# Designing a minibinder for Calditrichota acylphosphatase

The target is acylphosphatase from Calditrichota.

Target sequence: MKKTLKIIVKGRVQGVGYRWFARQAARELGLTGYVRNLPDGNVEVLAQGEEAVLNQFIQELNRGPGFAYVVDMDIEELDIPSDKYRSFEIAF

Starting binder sequence: MSVSEIFDRRMEQLERAVEENSDDFEELVAEFFEEFEELVDYAEYLLEREDEEAEELAEELEELLEEFFRKLMRLVRRYRRRRRRR

Predicted structure:
């Protein structure tokens, strides 16, 4: 069953290639959605896909690229149609 | 200087830092990402224009960004292996 998760990634996650990392990881996993920088310094990720694949994605997001440092993630399941997004993109 | 030339020069600096096990590597990565993130923002701006010419430029820019990001991640992995850890 496909799910939609909204994930707020907290830490040193802007200016370190995190959005690009997240997009590449999501595309490799076949997930759809978006990633964007938030004004407060956090990163917002919305991802749609199978639960097991989303769990793998969360592990990748927690690792992050090279010098990113993830302190915490807030994860919320959303009631949004599973076909809302056709790809995974960086957004504003 | 073109985007490709700028990043090629950055990559050469980073490669030398890895080979020399230089303490400068982390600073060079930060400098790389300053330019990288600006271009990511620019590519997204171009895509918002809903203009065919802008979309083509954005696609070309994204291909370059992907190539350089991949190269950088390989160097970061190599750097971590070369640091003295047991």
């Amino acid at each position: 069953m496909k799910k939609t998760l909204k994930i707020i990634v907290k830490g040193r996650v802007q200016g370190v290639g995190y959005r690009w990392f997240a997009r590449q990881a999501a595309r490799e996993l076949g997930l759809t959605g978006y990633v964007r920088n938030l004004p407060d310094g956090n990163v917002e990720v919305l991802a749609q896909g199978e639960e097991a694949v989303l769990n793998q994605f969360i592990q990748e997001l927690n690792r992050g690229p090279g010098f990113a440092y993830v302190v915490d993630m807030d994860i919320e399941e959303l009631d949004i149609p599973s076909d809302k997004y056709r790809s995974f993109e960086i957004a504003f | 200087m073109s985007v490709s030339e700028i990043f090629d020069r950055r990559m050469e600096q980073l490669e030398r830092a890895v080979e020399e096990n230089s303490d400068d590597f982390e600073e060079l990565v930060a400098e790389f990402f300053e330019e990288f993130e600006e271009l990511v923002d620019y590519a997204e701006y171009l895509l918002e224009r809903e203009d065919e010419e802008a979309e083509e430029l954005a696609e070309e820019l994204e291909e370059l960004l992907e190539e350089f990001f991949r190269k950088l991640m390989r160097l970061v992995r190599r750097y971590r292996r070369r640091r003295r850890r047991r």

All structures and binding outcomes described here are computed predictions, not measurements.

## 1. p.Val29Ala

Does p.Val29Ala bring about stronger predicted binding than the starting design? No, the two are about level. Val29, in the binder's second helix, rests against target Phe67, and alanine keeps that contact, so valine's extra methyl groups seem to add little. The starting design remains the parent, the best design so far, on which the next variant is built.

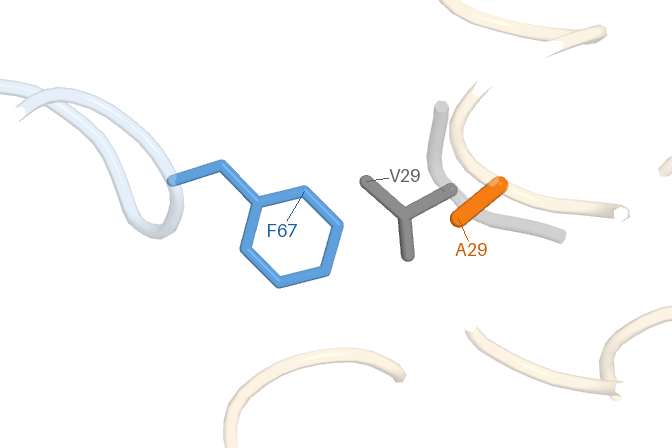
p.Val29Ala beside target Phe67, with the old side chain gray, the new one orange and the target blue. Dashes in these pictures mark polar contacts in a single prediction; the text counts only contacts that most of the models share.

## 2. p.Glu44Leu

How does p.Glu44Leu look for binding? Poor: modelled binding deteriorates. Binder Glu44, in helix 2, lies against target Ile90 and Phe92. Leucine might seem suited to such nonpolar neighbours, yet the variant cannot be placed reliably on the target. Glutamate's unbranched stem and water-friendly tip may fit better, and it stays.

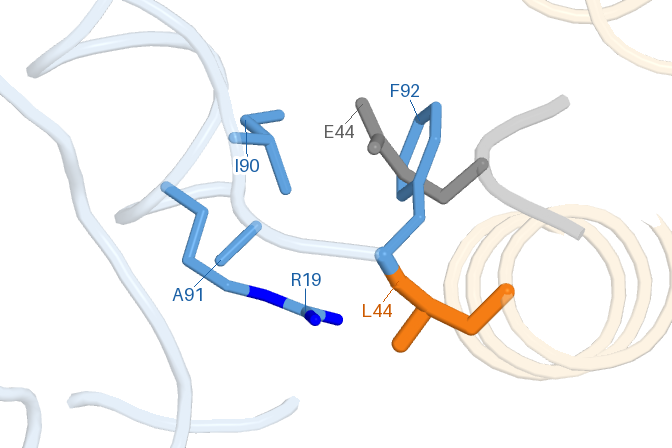
p.Glu44Leu with target Arg19, Ile90, Ala91 and Phe92.

## 3. p.Val40Ile

Does p.Val40Ile give the target a stronger partner than the parent? No, a weaker one is predicted. Val40, in binder helix 2, touches target Trp20 and Ile90. Isoleucine adds just one carbon, but the binding arrangement becomes uncertain, suggesting little spare room. Valine is retained.

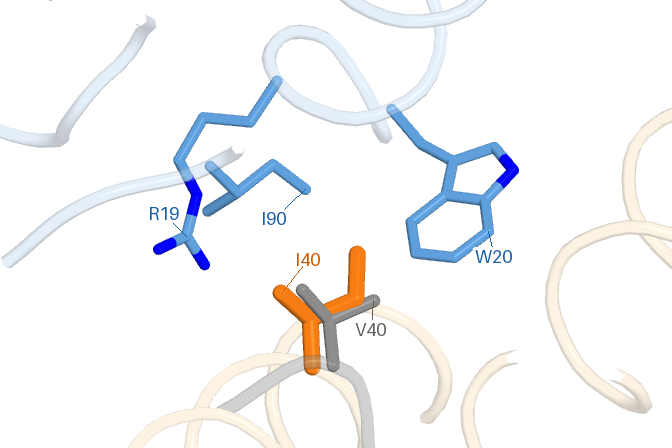
p.Val40Ile with target Arg19, Trp20 and Ile90.

## 4. p.Met11Phe

After p.Met11Phe, does computed binding go down? No, it goes up. Neither side chain at this position in binder helix 1 touches the target consistently. Elsewhere, binder Glu66 gains a hydrogen bond to target Trp20, and binder Met73 now meets target Gly66. The rigid ring may adjust how the helices sit together, improving the interface indirectly. This variant becomes the parent.

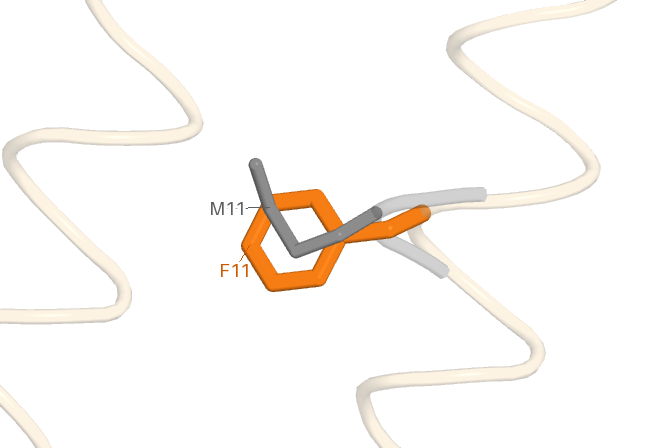
p.Met11Phe, with no target residue near enough to draw.

## 5. p.Ser22Lys

Is p.Ser22Lys expected to bind more strongly than the parent? No, predicted binding weakens sharply. Ser22 sits in the binder loop before helix 2, with no lasting target contact, and the lysine variant has no dependable placement. Contacts do not explain this; perhaps a small polar residue helps shape the turn. Serine stays.

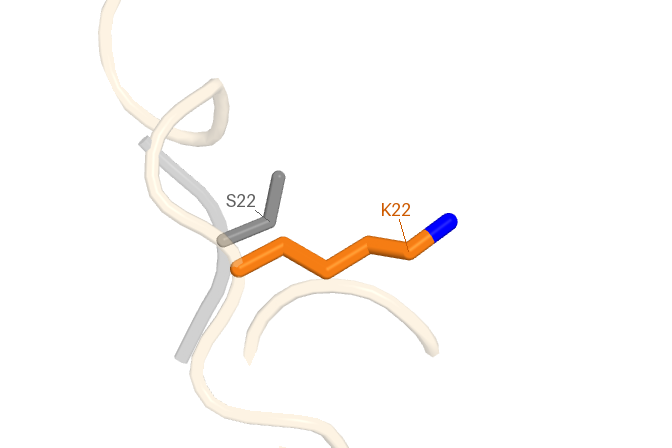
p.Ser22Lys, with no target residue within drawing range.

## 6. p.Leu75Ala

What is the outlook for p.Leu75Ala? Very poor: computed binding falls a long way. Leu75, in binder helix 3, has no regular contact with the target, yet alanine leaves the complex ill defined. Removing most of a hydrophobic side chain could loosen the binder's own fold. Leucine is kept.

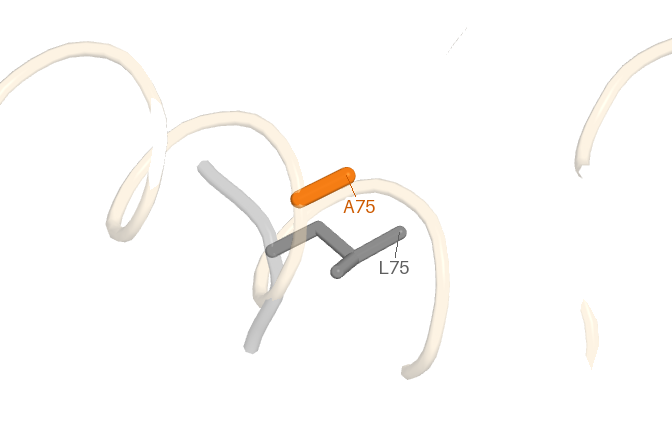
p.Leu75Ala, with no target residue close enough to show.

## 7. p.Phe36Tyr + p.Tyr79Trp

Does p.Phe36Tyr + p.Tyr79Trp make a stronger partner for the target? No, a much weaker one in the model. In the parent, Phe36 in helix 2 leans on target Trp20, and Tyr79 in helix 3 on target Phe67. The variant finds no clear position. An added hydroxyl or a larger ring system could disturb these aromatic contacts, but their effects cannot be separated. Both substitutions are dropped.

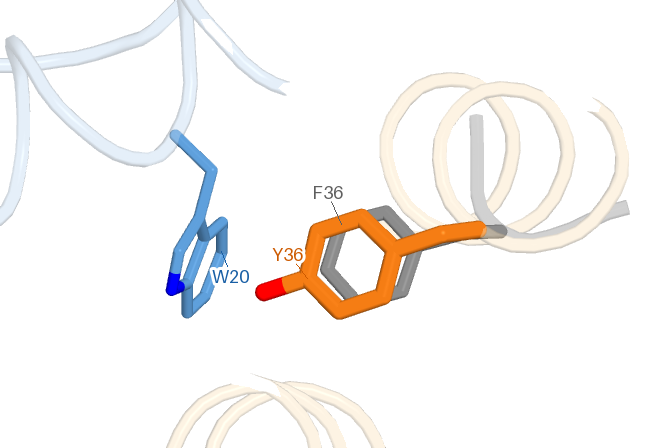
p.Phe36Tyr beside target Trp20.

## 8. p.Phe33Tyr

Does predicted binding drop with p.Phe33Tyr? Yes, it drops. Phe33, in binder helix 2, covers the target loop Gly15, Val16 and Gly17, where the glycines let a flat ring approach the backbone closely. With tyrosine, the binder's placement is doubtful, possibly because the hydroxyl lacks room or a polar partner. The parent is unchanged.

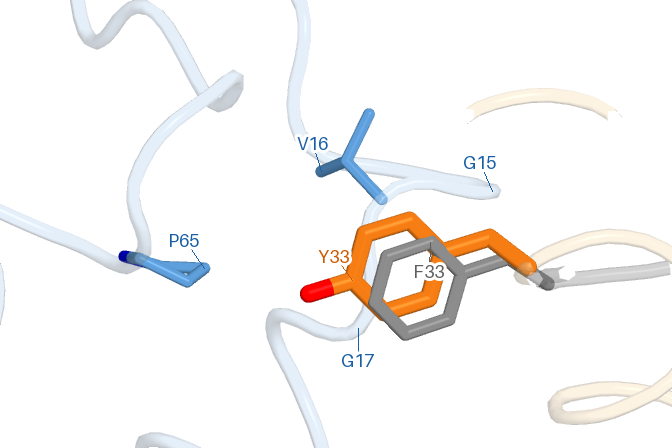
p.Phe33Tyr with target Gly15, Val16, Gly17 and Pro65.

## 9. p.Phe36Leu + p.Arg80Tyr

Does p.Phe36Leu + p.Arg80Tyr strengthen modelled binding? No, it weakens it greatly. Binder Phe36 contacts target Trp20, while binder Arg80, in helix 3, hydrogen-bonds to the backbone of target Gly66 and lies along target Phe67. The variant yields no trustworthy arrangement. Leucine lacks the ring, and tyrosine lacks arginine's flexible, charged reach, so either could be responsible. Neither is kept.

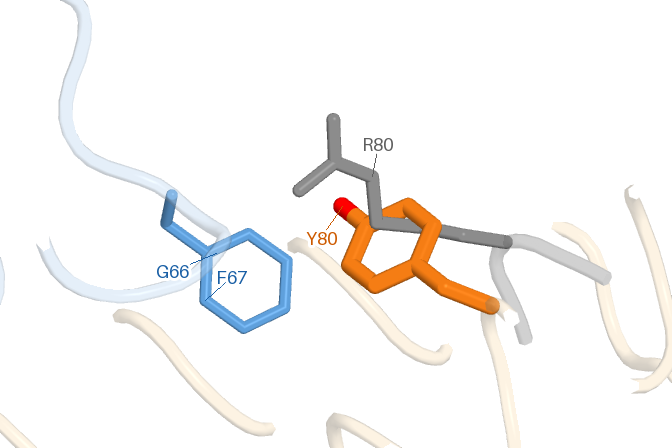
p.Arg80Tyr with target Gly66 and Phe67.

## 10. p.Glu37Asp

How does p.Glu37Asp look for binding? Promising: predicted binding improves. Glu37, in binder helix 2, forms a salt bridge with target Arg19 and a hydrogen bond to the backbone of target Gly17. Aspartate shows neither here, bonding to the backbone of target Gly15 instead. The shorter acid may let the helix sit more comfortably against this loop. The variant is the new parent.

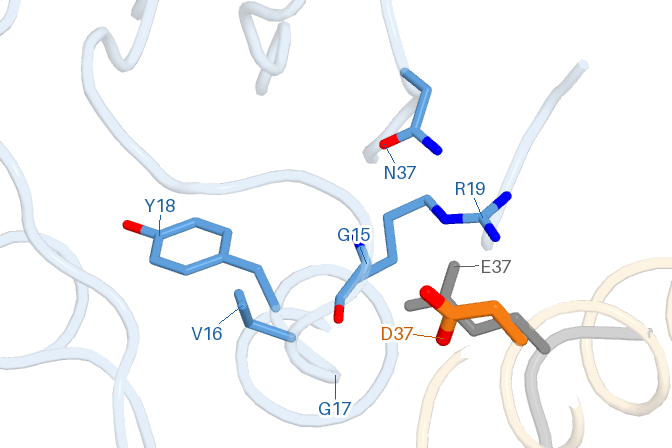
p.Glu37Asp with target Gly15, Val16, Gly17, Tyr18, Arg19 and Asn37.

## 11. p.Glu26Ala

Does the target gain a stronger partner from p.Glu26Ala? No, a far weaker one is predicted. Glu26, early in binder helix 2, rests on target Phe67, and with alanine the binding geometry is unresolved. The loss of its long stem, its charge or both may matter. Glutamate stays.

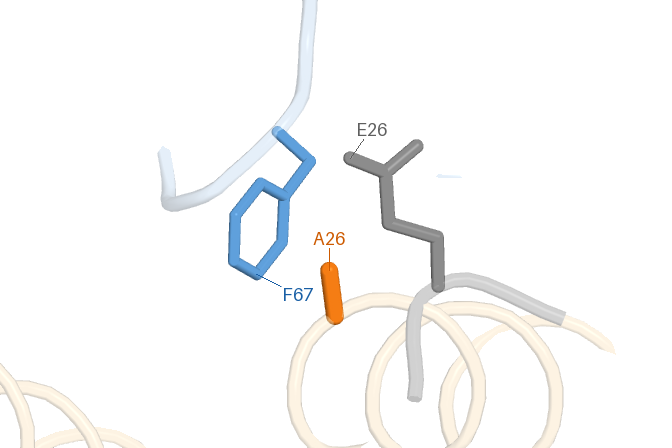
p.Glu26Ala beside target Phe67.

## 12. p.Glu44Asp + p.Phe69Val

After p.Glu44Asp + p.Phe69Val, is binding expected to decline? Yes, steeply. Binder Glu44 touches target Ile90 and Phe92, though it lies near the like charge of target Glu89. Binder Phe69, in helix 3, meets target Gly17, Trp20 and Phe21. The variant cannot be positioned with confidence. Both replacements are smaller and may leave gaps, but the blame cannot be divided. The pair is discarded.

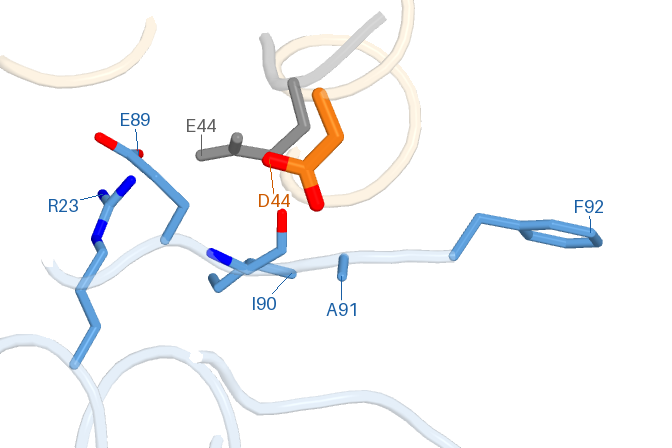
p.Glu44Asp with target Arg23, Glu89, Ile90, Ala91 and Phe92.

## 13. p.Glu62Trp + p.Tyr79Leu

Does p.Glu62Trp + p.Tyr79Leu bring stronger computed binding? No, much weaker. Glu62, in binder helix 3, lies on target Trp20 and forms a salt bridge with target Arg23, while binder Tyr79 only grazes target Phe67. The variant's placement is unreliable. Tryptophan cannot make that salt bridge, a plausible cost, although leucine may contribute too. The parent keeps both residues.

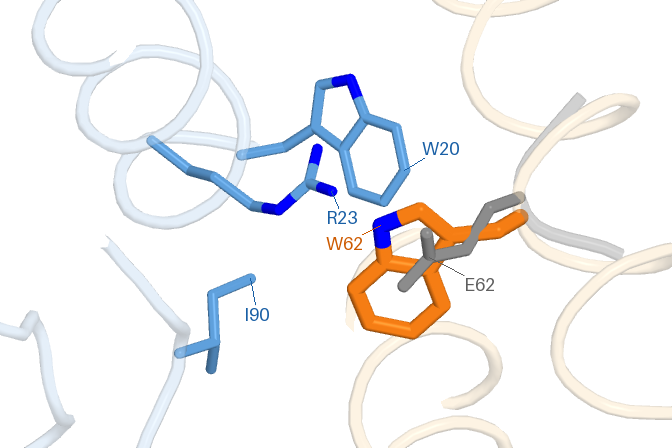
p.Glu62Trp with target Trp20, Arg23 and Ile90.

## 14. p.Phe33Tyr

How does p.Phe33Tyr fare now that the parent carries Asp37? Poorly: predicted binding deteriorates. This time the contacts can be read. Tyrosine keeps target Val16 and Gly17 but loses target Gly15, and binder Phe69 slips off target Gly17. This supports the inference that the hydroxyl spoils a close fit. Phenylalanine stays.

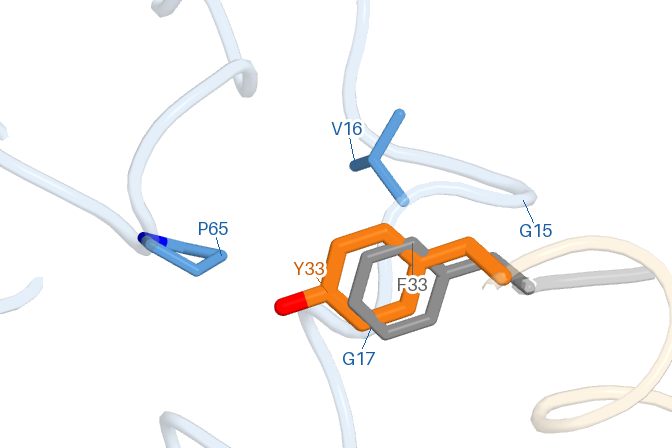
p.Phe33Tyr with target Gly15, Val16, Gly17 and Pro65.

## 15. p.Val29Phe

Does p.Val29Phe offer the target a stronger partner? No, the model gives a weaker one. The new ring touches target Phe67 as valine does, but binder Phe33, one helical turn away, loses target Gly15. Since alanine is tolerated in variant 1, the position seems to accept small side chains, whereas bulk may disturb its neighbour. Valine is retained.

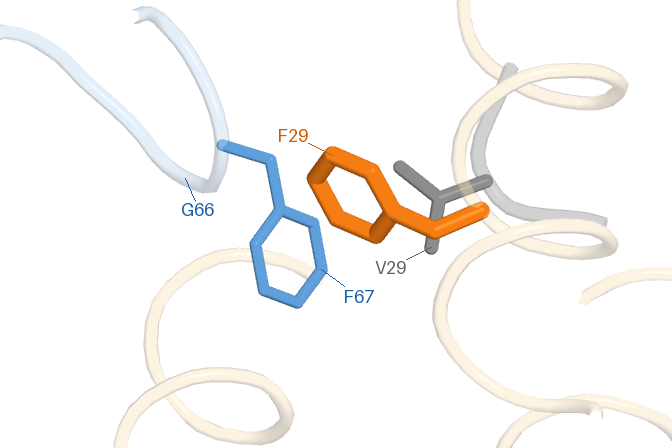
p.Val29Phe with target Gly66 and Phe67.

## 16. p.Ser4Glu

Does p.Ser4Glu lower predicted binding? No, it raises it. Neither serine nor glutamate at this position in binder helix 1 makes a lasting target contact, so the interface offers no explanation. A negative charge near the start of a helix often stabilizes it, which may apply here. This variant takes over as parent.

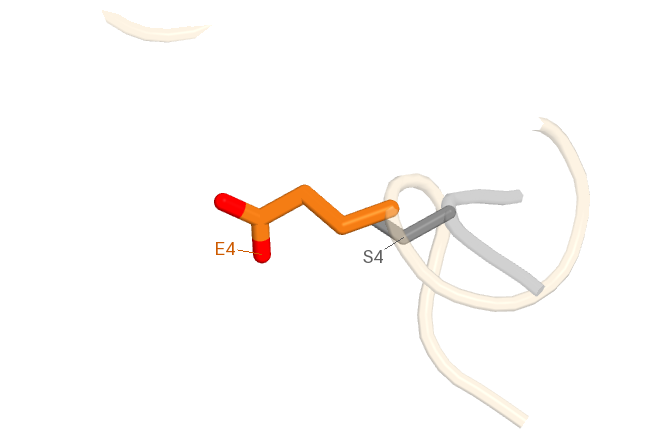
p.Ser4Glu, with no target residue near enough to draw.

## 17. p.Phe7Leu + p.Leu47Arg

Does p.Phe7Leu + p.Leu47Arg bring about stronger binding than the parent? Yes, stronger binding is predicted. Position 7, in binder helix 1, has no steady target contact before or after. Leu47 in helix 2 has none either, and arginine puts a positive charge near target Arg23, which would ordinarily repel. Meanwhile, binder Tyr79 settles against target Phe67. A small shift of the helices could be responsible, but neither substitution can be credited alone. Both are carried forward.

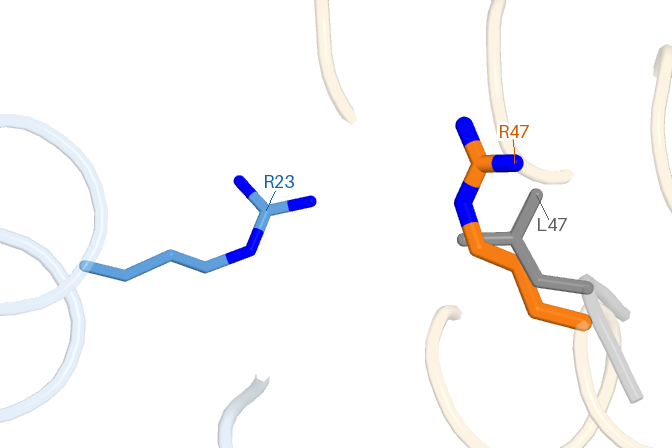
p.Leu47Arg beside target Arg23.

## The resulting design and what the target favors

The best design overall is variant 17, carrying p.Ser4Glu + p.Phe7Leu + p.Met11Phe + p.Glu37Asp + p.Leu47Arg. Its predicted binding is far better than the starting design's, and its interface is modelled with confidence.

Final binder sequence: MSVEEILDRRFEQLERAVEENSDDFEELVAEFFEEFDELVDYAEYLREREDEEAEELAEELEELLEEFFRKLMRLVRRYRRRRRRR

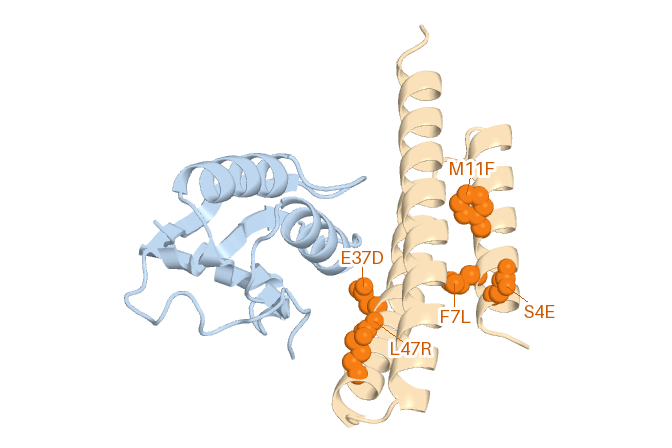
The whole final complex, with the target pale blue, the binder pale orange and the side chains that differ from the start as orange spheres.

The predictions favor a close-fitting nonpolar centre built from binder helices 2 and 3. Binder Phe33 covers the target's Gly15 to Gly17 loop and does better than tyrosine. Binder Phe36, Val40, Leu65 and Phe69 surround target Trp20, with valine preferred to isoleucine at position 40. Target Phe67 is met by binder Phe25, Glu26, Val29, Val76, Tyr79 and Arg80, and position 29 should stay small. Binder Met73 covers target Pro65 and Gly66.

Around this centre, the models favor acidic residues facing the target's arginines. In the final complex, binder Glu26 pairs with target Arg12, binder Asp37 and Asp41 with target Arg19, and binder Glu62 with target Arg23. The shorter acid is preferred at position 37. Binder Glu66 hydrogen-bonds to target Trp20, and binder Arg80 to the backbone of target Gly66. Preferences at positions 36, 62, 69, 79 and 80 are less certain, since these change only in pairs.

The predictions argue against extra bulk at binder positions 29, 33 and 40, alanine in place of Glu26, and leucine in place of Glu44. Away from the target, they favor Glu4 and Phe11, and warn against swapping Ser22 for lysine or Leu75 for alanine, probably because the interface depends on the fold that supports it.